User: The target is an SMI1/KNR4 family protein from Bacillaceae: MVENVIWKYSKGKVDESTLSEIERYFNVSFPSFYKEIVREYNGARPRPNAFHTIDGKEVRIRSFLPIGKDYTDNIVNVNKRLKDKLPQQLIAFANDDFGNYFCFDFKDEKEITIVFWEHENSELFQLERDGFLALLGSVR

The starting antibody Fv, each chain numbered sequentially: VH: QVQLKESGPGLVAPSQSLSITCTVSGFSRTGSNVHWVRQPPGKGLEWLGVIIAGGDTDYNSALMSRLSINRDNSKSQVFLKLNSLQTDDTAIYYCARPREAQKIGFHYWGQGTLVTVSA VL: DIQMTQSPASLSASVGETVTITCRASENINKELAWYQHKQGKSPQLLVYNANKLAEGVPSRFSGSGSGTQFSLKINSLQPEDFGSYYCQHRDYSIVTFGGGTKLEIK

Backbone model:
């Protein structure tokens, strides 16, 4: 399936060994669509970038969190900073420009879902899974 | 109520550095996105950069080698630094922010501070 | 990089007239565009956000329209207080671009 996603401001590619190290660090297997994106477009910004929660809230990705120790706001450092604020099964993978995060919910490894975390009230919003995957999951 | 106020040096010599402070009140300091915009005399609005929640920044590509934006959340302050000043850096400098992520425009603006770069 | 081309650069009109200012984006930006009024000695004031939504407190004689690459700001029944400069603005994630501006002068 081919989609019209433009990936802007890429920081380059991520090799498979680096992805495996990140999966071992978090003790998870990331969704395949995510690994396909970051392998080619590390820390990039998608266009289109608007998505909807199940309850109708519009949310916008600013950037995927970069992978790599050279980036201050890399996925490891961000999740370390959020450790005491996020439910333990959540791993942030992208931000918006208001200090909020898109997270994978690993509570059920067979049904990994995506939630939006608003930092000000620590509220969680389930994303419309089919819309998100249709827009971003076609990178394969 | 969200309010922003700029505080700057007024007059600065060429080749020196400019430092301007934006003091922000009326919302969460850590969730604050603060943009910097300037207007040179007789010219239009020019975006300079932003610091977003979490501390990440984006800069106007033409200025990024001379520009930095930092934040002190304990004082609700955002700082603009512009190095290697030239006379064409003379402008009114504003800090501004959007109300929400999905509303594109900047609803909140400071009153602006004039900075003159002159020998 | 996205460029915003605004026209006209200057415009003269009489009180009571209707004026239209345009802004062209170099690529499809959907409705991700704002309009500002900037009067001498004041801060910019948001007029329209998301292409066609009127900001709080802005008179209904202002309206925005457009989507994609072509956008307009319309001012019906021009008032003396409407003179000044007008700017369009796009925000691409957190990166912002302003149009070149339109100076509106009252005849």
């Amino acid at each position: 399936m081919v989609e019209n996603v433009i990936w802007k401001y890429s920081k380059g590619k991520v090799d498979e060994s680096t992805l495996s190290e990140i999966e071992r660090y978090f003790n998870v297997s990331f969704p395949s669509f995510y690994k396909e994106i970051v392998r080619e477009y590390n820390g990039a910004r998608p266009r289109p970038n608007a998505f909807h929660t199940i309850d109708g809230k519009e949310v916008r990705i600013r950037s995927f969190l970069p992978i790599g120790k050279d980036y201050t706001d890399n996925i490891v450092n961000v999740n370390k900073r959020l450790k005491d604020k996020l439910p333990q099964q959540l791993i942030a993978f992208a931000n918006d420009d208001f200090g909020n995060y898109f997270c994978f919910d690993f509570k059920d490894e067979k049904e990994i879902t995506i939630v939006f975390w608003e930092h000000e009230n620590s509220e969680l919003f389930q994303l419309e899974r089919d819309g998100f995957l249709a827009l971003l999951g076609s990178v394969r | 109520q969200v309010q922003l106020k700029e505080s700057g040096p007024g007059l600065v010599a060429p080749s020196q550095s400019l430092s301007i402070t934006c003091t922000v009140s009326g919302f969460s300091r850590t969730g604050s996105n603060v943009h910097w915009v300037r207007q040179p005399p007789g010219k239009g609005l020019e975006w300079l950069g932003v610091i977003i929640a979490g501390g990440d920044t984006d800069y106007n590509s033409a200025l990024m080698s001379r520009l930095s934006i930092n934040r002190d959340n304990s004082k609700s302050q955002v700082f603009l630094k512009l190095n290697s000043l030239q006379t064409d850096d003379t402008a009114i400098y504003y800090c501004a922010r959007p109300r929400e992520a999905q509303k594109i425009g900047f609803h909140y603006w400071g009153q602006g501070t004039l900075v003159t770069v002159s020998a | 990089d996205i460029q915003m081309t605004q026209s006209p650069a200057s415009l003269s009109a009489s009180v009571g007239e209707t004026v239209t200012i345009t802004c062209r984006a170099s690529e499809n930006i959907n409705k991700e565009l704002a309009w500002y009024q900037h009067k001498q000695g004041k801060s910019p004031q948001l007029l329209v956000y998301n292409a066609n939504k009127l900001a709080e407190g802005v008179p209904s004689r202002f309206s925005g329209s457009g989507s994609g690459t072509q956008f307009s700001l319309k001012i019906n029944s021009l008032q003396p207080e409407d003179f000044g400069s007008y700017y369009c603005q796009h925000r691409d994630y957190s990166i912002v671009t302003f149009g070149g501006g339109t100076k509106l002068e009252i005849k």

Expert: All structures and binding effects here are model predictions, and experiments might show otherwise.

User: How do heavy G55N and R97M affect binding strength?

Expert: Predicted binding falls sharply. Heavy G55 in CDR-H2 only grazes target D73, and heavy R97 in CDR-H3 grazes target F98. The variant has no reliable placement, which such faint contacts don't explain. The starting design remains the template.

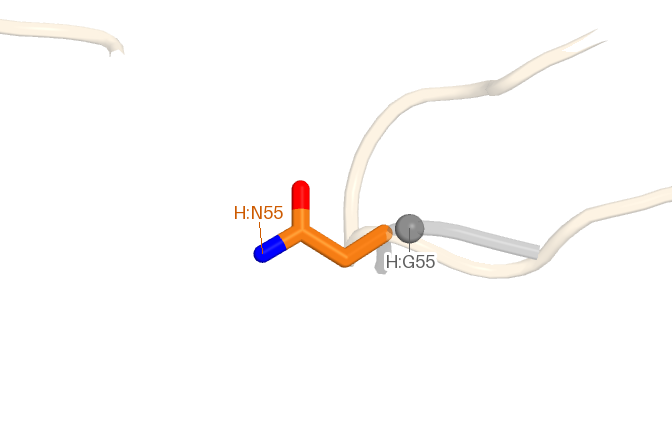
Heavy G55N, with no target residue near enough to draw; close-ups show old side chains gray, new ones orange and target residues blue. Dashes in these pictures mark polar contacts in a single prediction; the discussion ignores those that don't recur across predictions.

User: If the template acquires heavy A101V and light E27K, which way does binding move?

Expert: Steeply downward, most likely, with no dependable pose. In the template, heavy A101 rests against target F98, and light E27 in CDR-L1 brushes target K8. Branched valine may fit poorly, or the new lysine may repel K8.

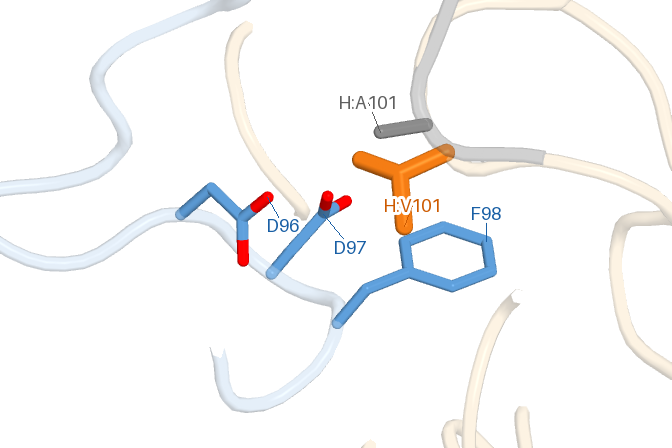
Heavy A101V overlaid on the earlier pose, beside target D96, D97 and F98.

User: Should heavy A53G and E100G go into affinity maturation?

Expert: No; they seem to undermine binding badly. Heavy A53 lightly touches target D97, F98 and G99, and heavy E100 skims F98. Added glycine flexibility might explain why the modelled complex becomes uncertain.

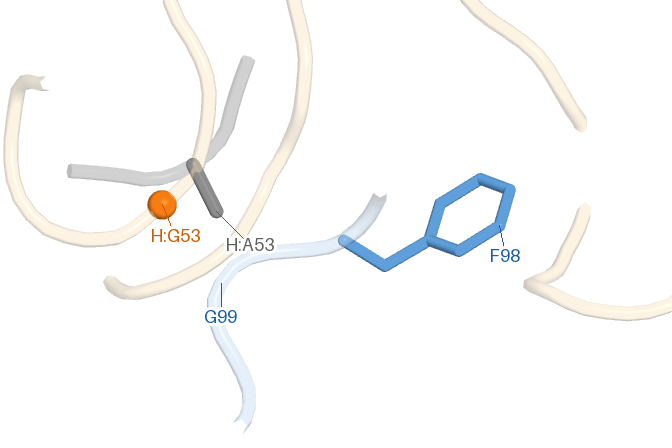
Heavy A53G near target F98 and G99.

User: What is the impact of heavy E100S with light N30Y?

Expert: Predicted binding strengthens, and this becomes the template. Heavy S100 skims target F98 as glutamate did. Light N30 had no lasting contact, whereas tyrosine lies against target R47 and P48, both good partners for an aromatic ring. Light D92 also gains a hydrogen bond to target Y9. The added packing plausibly helps, though neither substitution is tested alone.

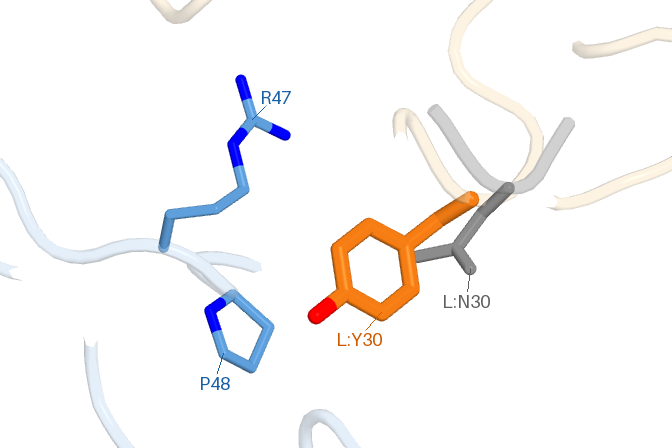
Light N30Y beside target R47 and P48.

User: Where would heavy D56W and A101M take binding?

Expert: Far down, most likely, leaving no trustworthy pose. Tryptophan removes heavy D56's salt bridge with target R62, which may outweigh relieving its repulsion from target D73. Methionine could also crowd target F98.

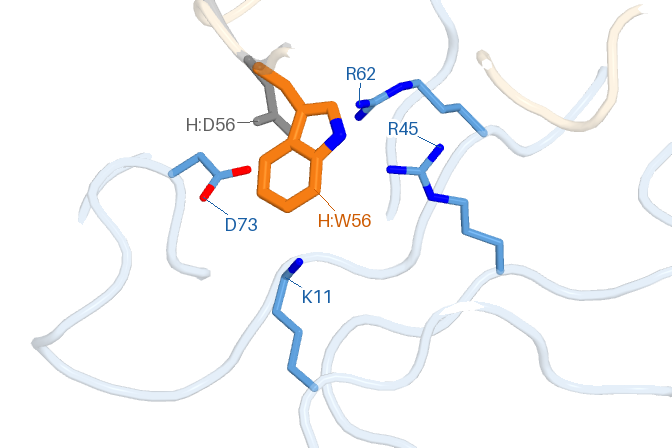
Heavy D56W overlaid on the earlier pose, with target K11, R45, R62 and D73.

User: Are heavy G31S and S100G worth including?

Expert: No; predicted binding suffers greatly, and the placement is unclear. Both original residues sit at the edge of target F98, with heavy G31 in CDR-H1 also near target H119. Glycine at heavy 100 has now accompanied two large losses, perhaps by loosening CDR-H3.

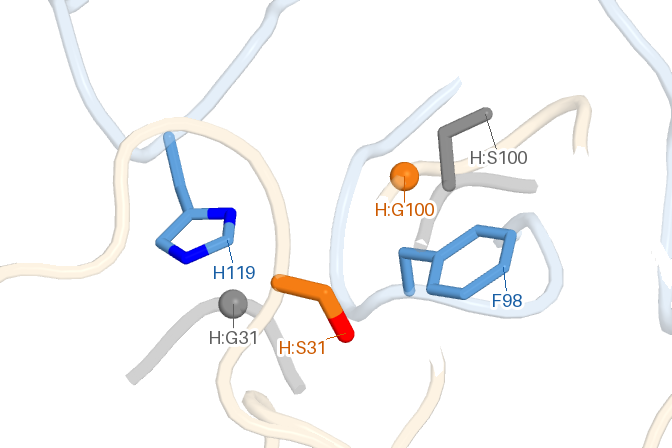
Heavy G31S and S100G near target F98 and H119.

User: What do heavy T30H and P98L do?

Expert: Computed binding drops sharply, with no settled pose. Heavy T30 hydrogen-bonds to target H119, and heavy P98 presses against target F98. Histidine may not reproduce that bond, while leucine gives up proline's rigidity.

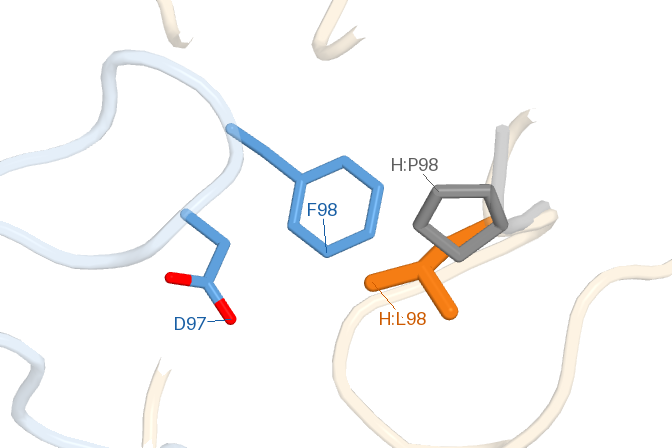
Heavy P98L beside target D97 and F98.

User: Suppose the template takes heavy A101P and light R91Y. Which direction?

Expert: Upward, most likely, so both enter the template. Proline keeps alanine's contact with target F98 and may stiffen the loop. In CDR-L3, light R91 formed a salt bridge with target D97 but sat near the like-charged target R60. Tyrosine hydrogen-bonds to D97 without that repulsion.

Light Y93 now contacts and hydrogen-bonds to R60. The gain comes despite light D92 losing its salt bridge with target K8, and packing lost between heavy N33 and F98 and between light E32 and R60.

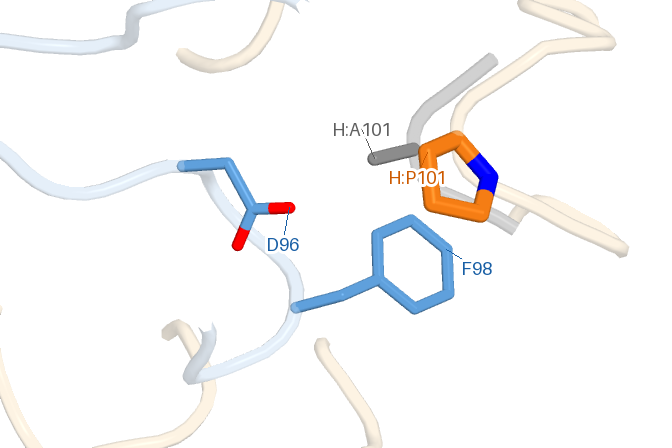
Heavy A101P beside target D96 and F98.

User: Should heavy T30H and G31L go forward?

Expert: No; they seem to weaken binding greatly. The originals brush target H119, and heavy G31 also F98, but neither replacement keeps a stable contact. Heavy N33 regains F98 and light D92 pairs with target R47, without compensating. Larger residues may distort this part of CDR-H1.

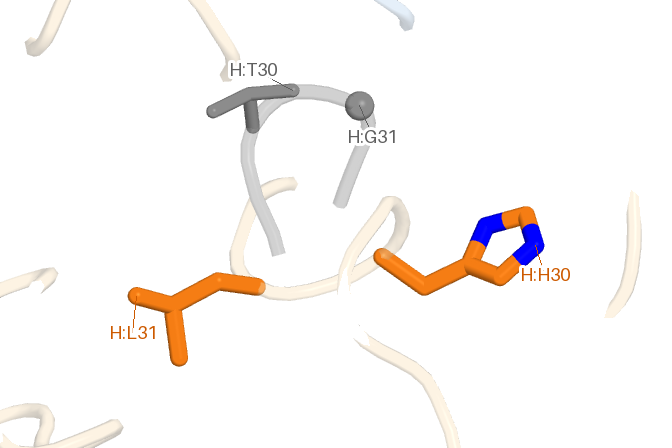
Heavy T30H and G31L, with the old binder overlaid on the new pose and no target residue near enough to draw.

User: What is the effect of heavy R97K with light Y91S?

Expert: Predicted binding decreases. Serine seems too short for light Y91's hydrogen bond to target D97, and lysine loses heavy R97's faint touch on target F98. Heavy P98 also leaves F98, and light Y93 loses its bond to target R60. New contacts, including heavy D56 with target N95, don't make up the difference.

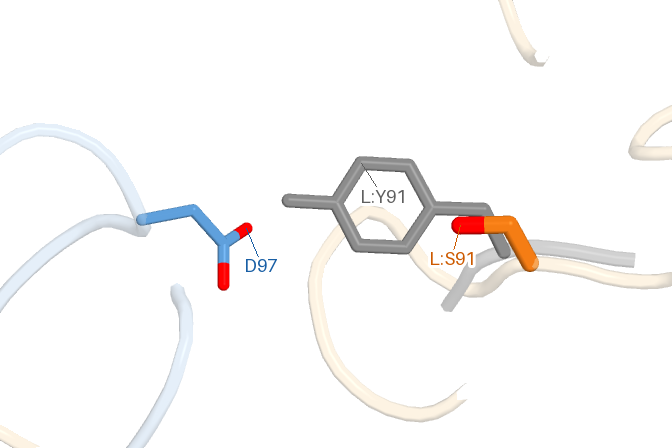
Light Y91S near target D97.

User: Which way would heavy R29L and P101A move binding?

Expert: Sharply downward, most likely, with no convincing pose. Heavy R29 has no regular target partner, while heavy P101 lies against target F98. Alanine served there earlier, so contacts alone don't explain this; the current template may depend on proline's stiffness.

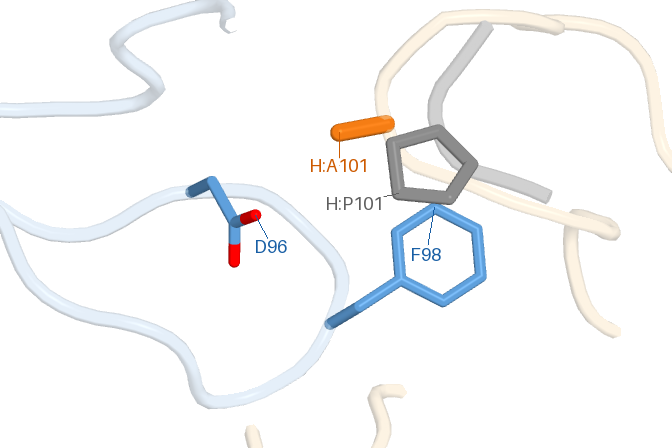
Heavy P101A beside target D96 and F98.

User: Do heavy N33R and T57A belong in maturation?

Expert: No; predicted binding deteriorates severely, and the pose is unresolved. Heavy N33 hydrogen-bonds to the backbone and side chain of target D97, while heavy T57 just reaches target R62. Arginine complements D97's charge but may be too long for that geometry.

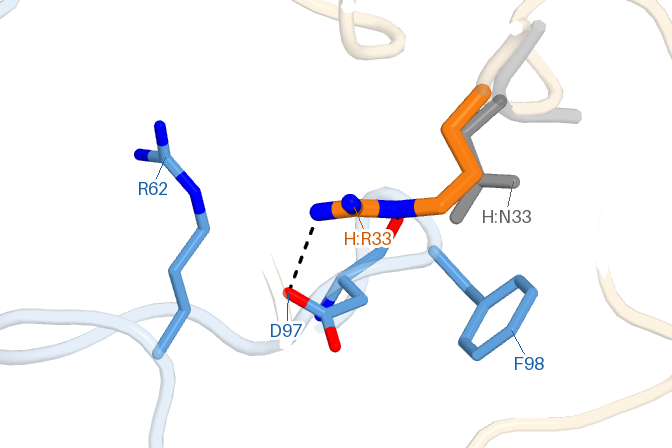
Heavy N33R among target R62, D97 and F98.

User: How does binding respond to heavy G31V and D58P?

Expert: It falls steeply in the prediction, with no reliable arrangement. Proline cannot make heavy D58's salt bridges with target R45 and R62. Valine also adds bulk at heavy 31, near target F98 and H119, so either could be responsible.

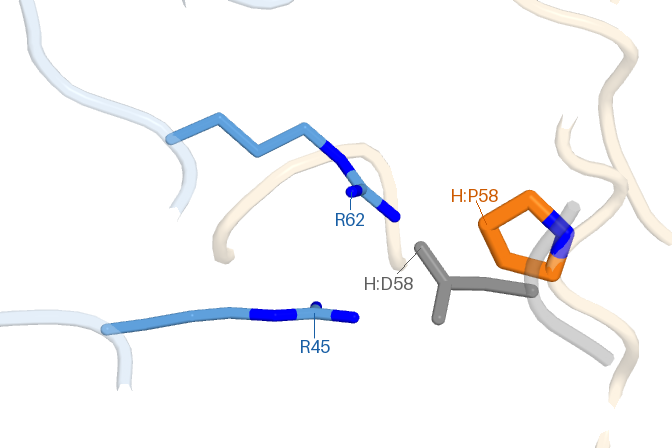
Heavy D58P beside target R45 and R62.

User: Where does binding go with heavy I52K and light S94A?

Expert: Far lower, most likely, and the placement becomes doubtful. Heavy I52 nestles against target R62 and D97, so lysine would bring positive charge beside an arginine. Alanine lacks the hydroxyl suited to light S94's hydrogen bonds with target R45 and R62.

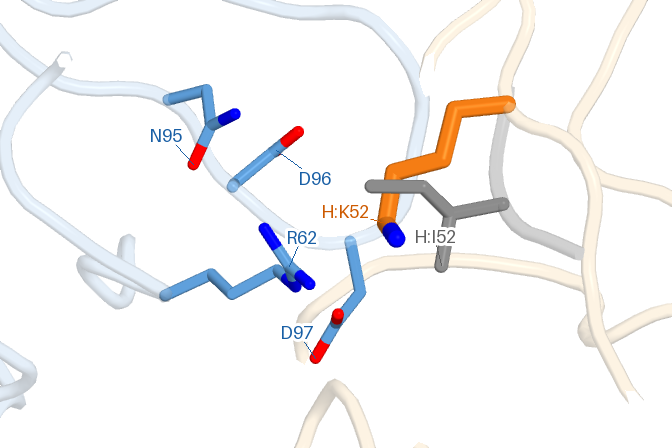
Heavy I52K among target R62, N95, D96 and D97.

User: Should heavy N33Q and A53G be included?

Expert: Optional; predicted binding seems unaffected, and the template stays. Glutamine preserves the hydrogen bonds to target D97 and adds contact with target F98, while glycine gives up most of alanine's contact with F98. These may offset each other. Tolerance of heavy A53G here casts more suspicion on heavy E100G in their earlier step.

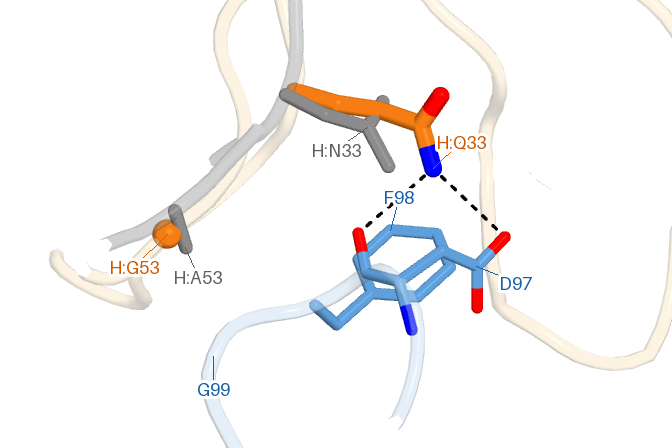
Heavy N33Q and A53G near target D97, F98 and G99.

User: What impact do light Y93R and S94W have?

Expert: Computed binding weakens greatly, with no credible pose. Light Y93 leans on and hydrogen-bonds to target R60, which arginine would probably repel. Tryptophan may not fit where light S94 bonds to target R45 and R62.

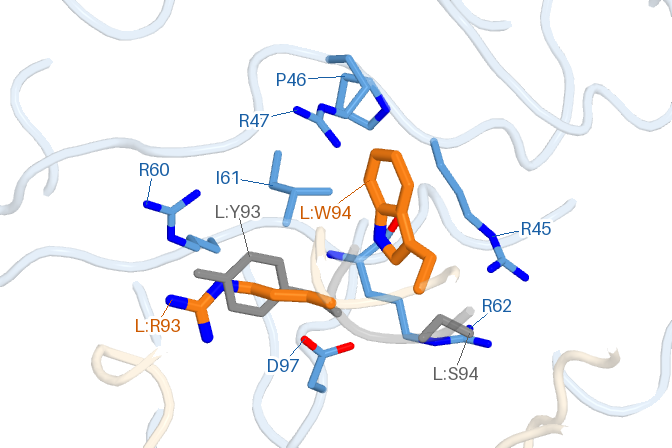
Light Y93R and S94W with target R45, P46, R47, R60, I61, R62 and D97.

User: If the template gains heavy R29L and G54D, which way does binding move?

Expert: Upward, most likely, and both are kept. Heavy 29 stays without a lasting target contact. Heavy G54 only brushed target D73; aspartate brings like charge near it but hydrogen-bonds to target N95. Heavy A53 gains a backbone-to-backbone hydrogen bond with target D97, heavy S32 meets F98, and heavy D56 settles against R62, suggesting better-seated loops. Since heavy R29L is accommodated here, heavy P101A is the likelier cause of that earlier loss.

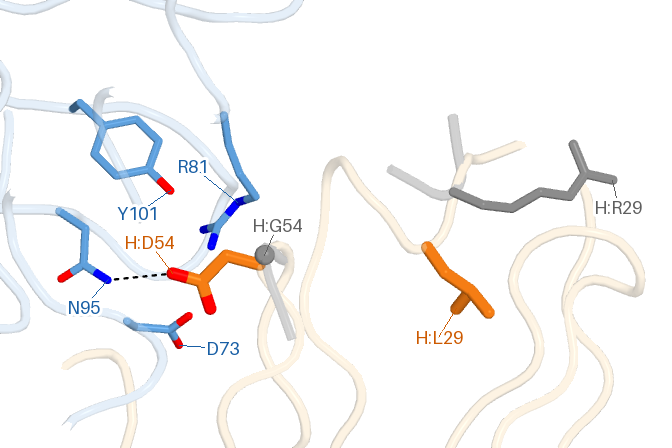
Heavy G54D and R29L, with target D73, R81, N95 and Y101.

User: Which design is best overall?

Expert: This template, predicted to bind far better than the start, with a confidently modelled interface. It carries heavy R29L, G54D, E100S and A101P, plus light N30Y and R91Y.

Its sequence is: VH: QVQLKESGPGLVAPSQSLSITCTVSGFSLTGSNVHWVRQPPGKGLEWLGVIIADGDTDYNSALMSRLSINRDNSKSQVFLKLNSLQTDDTAIYYCARPRSPQKIGFHYWGQGTLVTVSA VL: DIQMTQSPASLSASVGETVTITCRASENIYKELAWYQHKQGKSPQLLVYNANKLAEGVPSRFSGSGSGTQFSLKINSLQPEDFGSYYCQHYDYSIVTFGGGTKLEIK

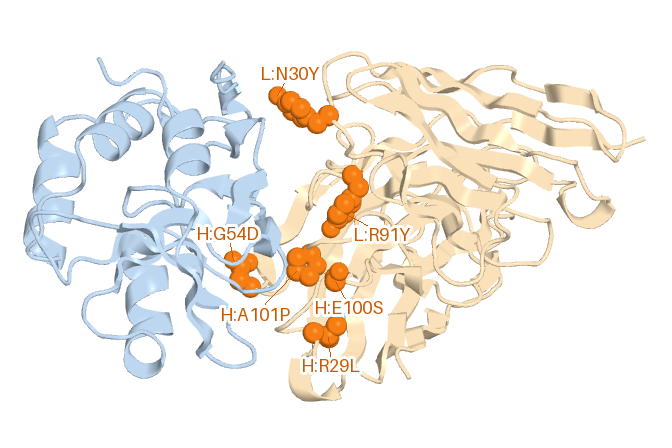
The final complex, target pale blue and binder pale orange, with side chains that differ from the start as orange spheres.

User: What does this target want from a binder?

Expert: The predictions favor acidic and hydrogen-bonding partners for its basic residues. Heavy D56 and D58 pair with target R62, and D58 also with R45. Light E32 pairs with target R47 and R60, light D92 with R47, and light E27 with K8. Small, polar light S94 bonds to R62, and tyrosines suit light 93 against target R60 and light 30 against target P48.

At target D97, they favor neutral hydrogen-bond donors: asparagine or glutamine at heavy 33 and tyrosine at light 91, with hydrophobic heavy I52 alongside. Target F98 suits compact neighbors, notably heavy P98 and P101, while heavy D54 bonds to target N95.

They disfavor added positive charge near the target's basic residues, removing the acids at heavy 56 and 58, enlarging heavy T30, G31 or light S94, and glycine at heavy 100. Every step pairs substitutions, so these individual preferences remain inferences.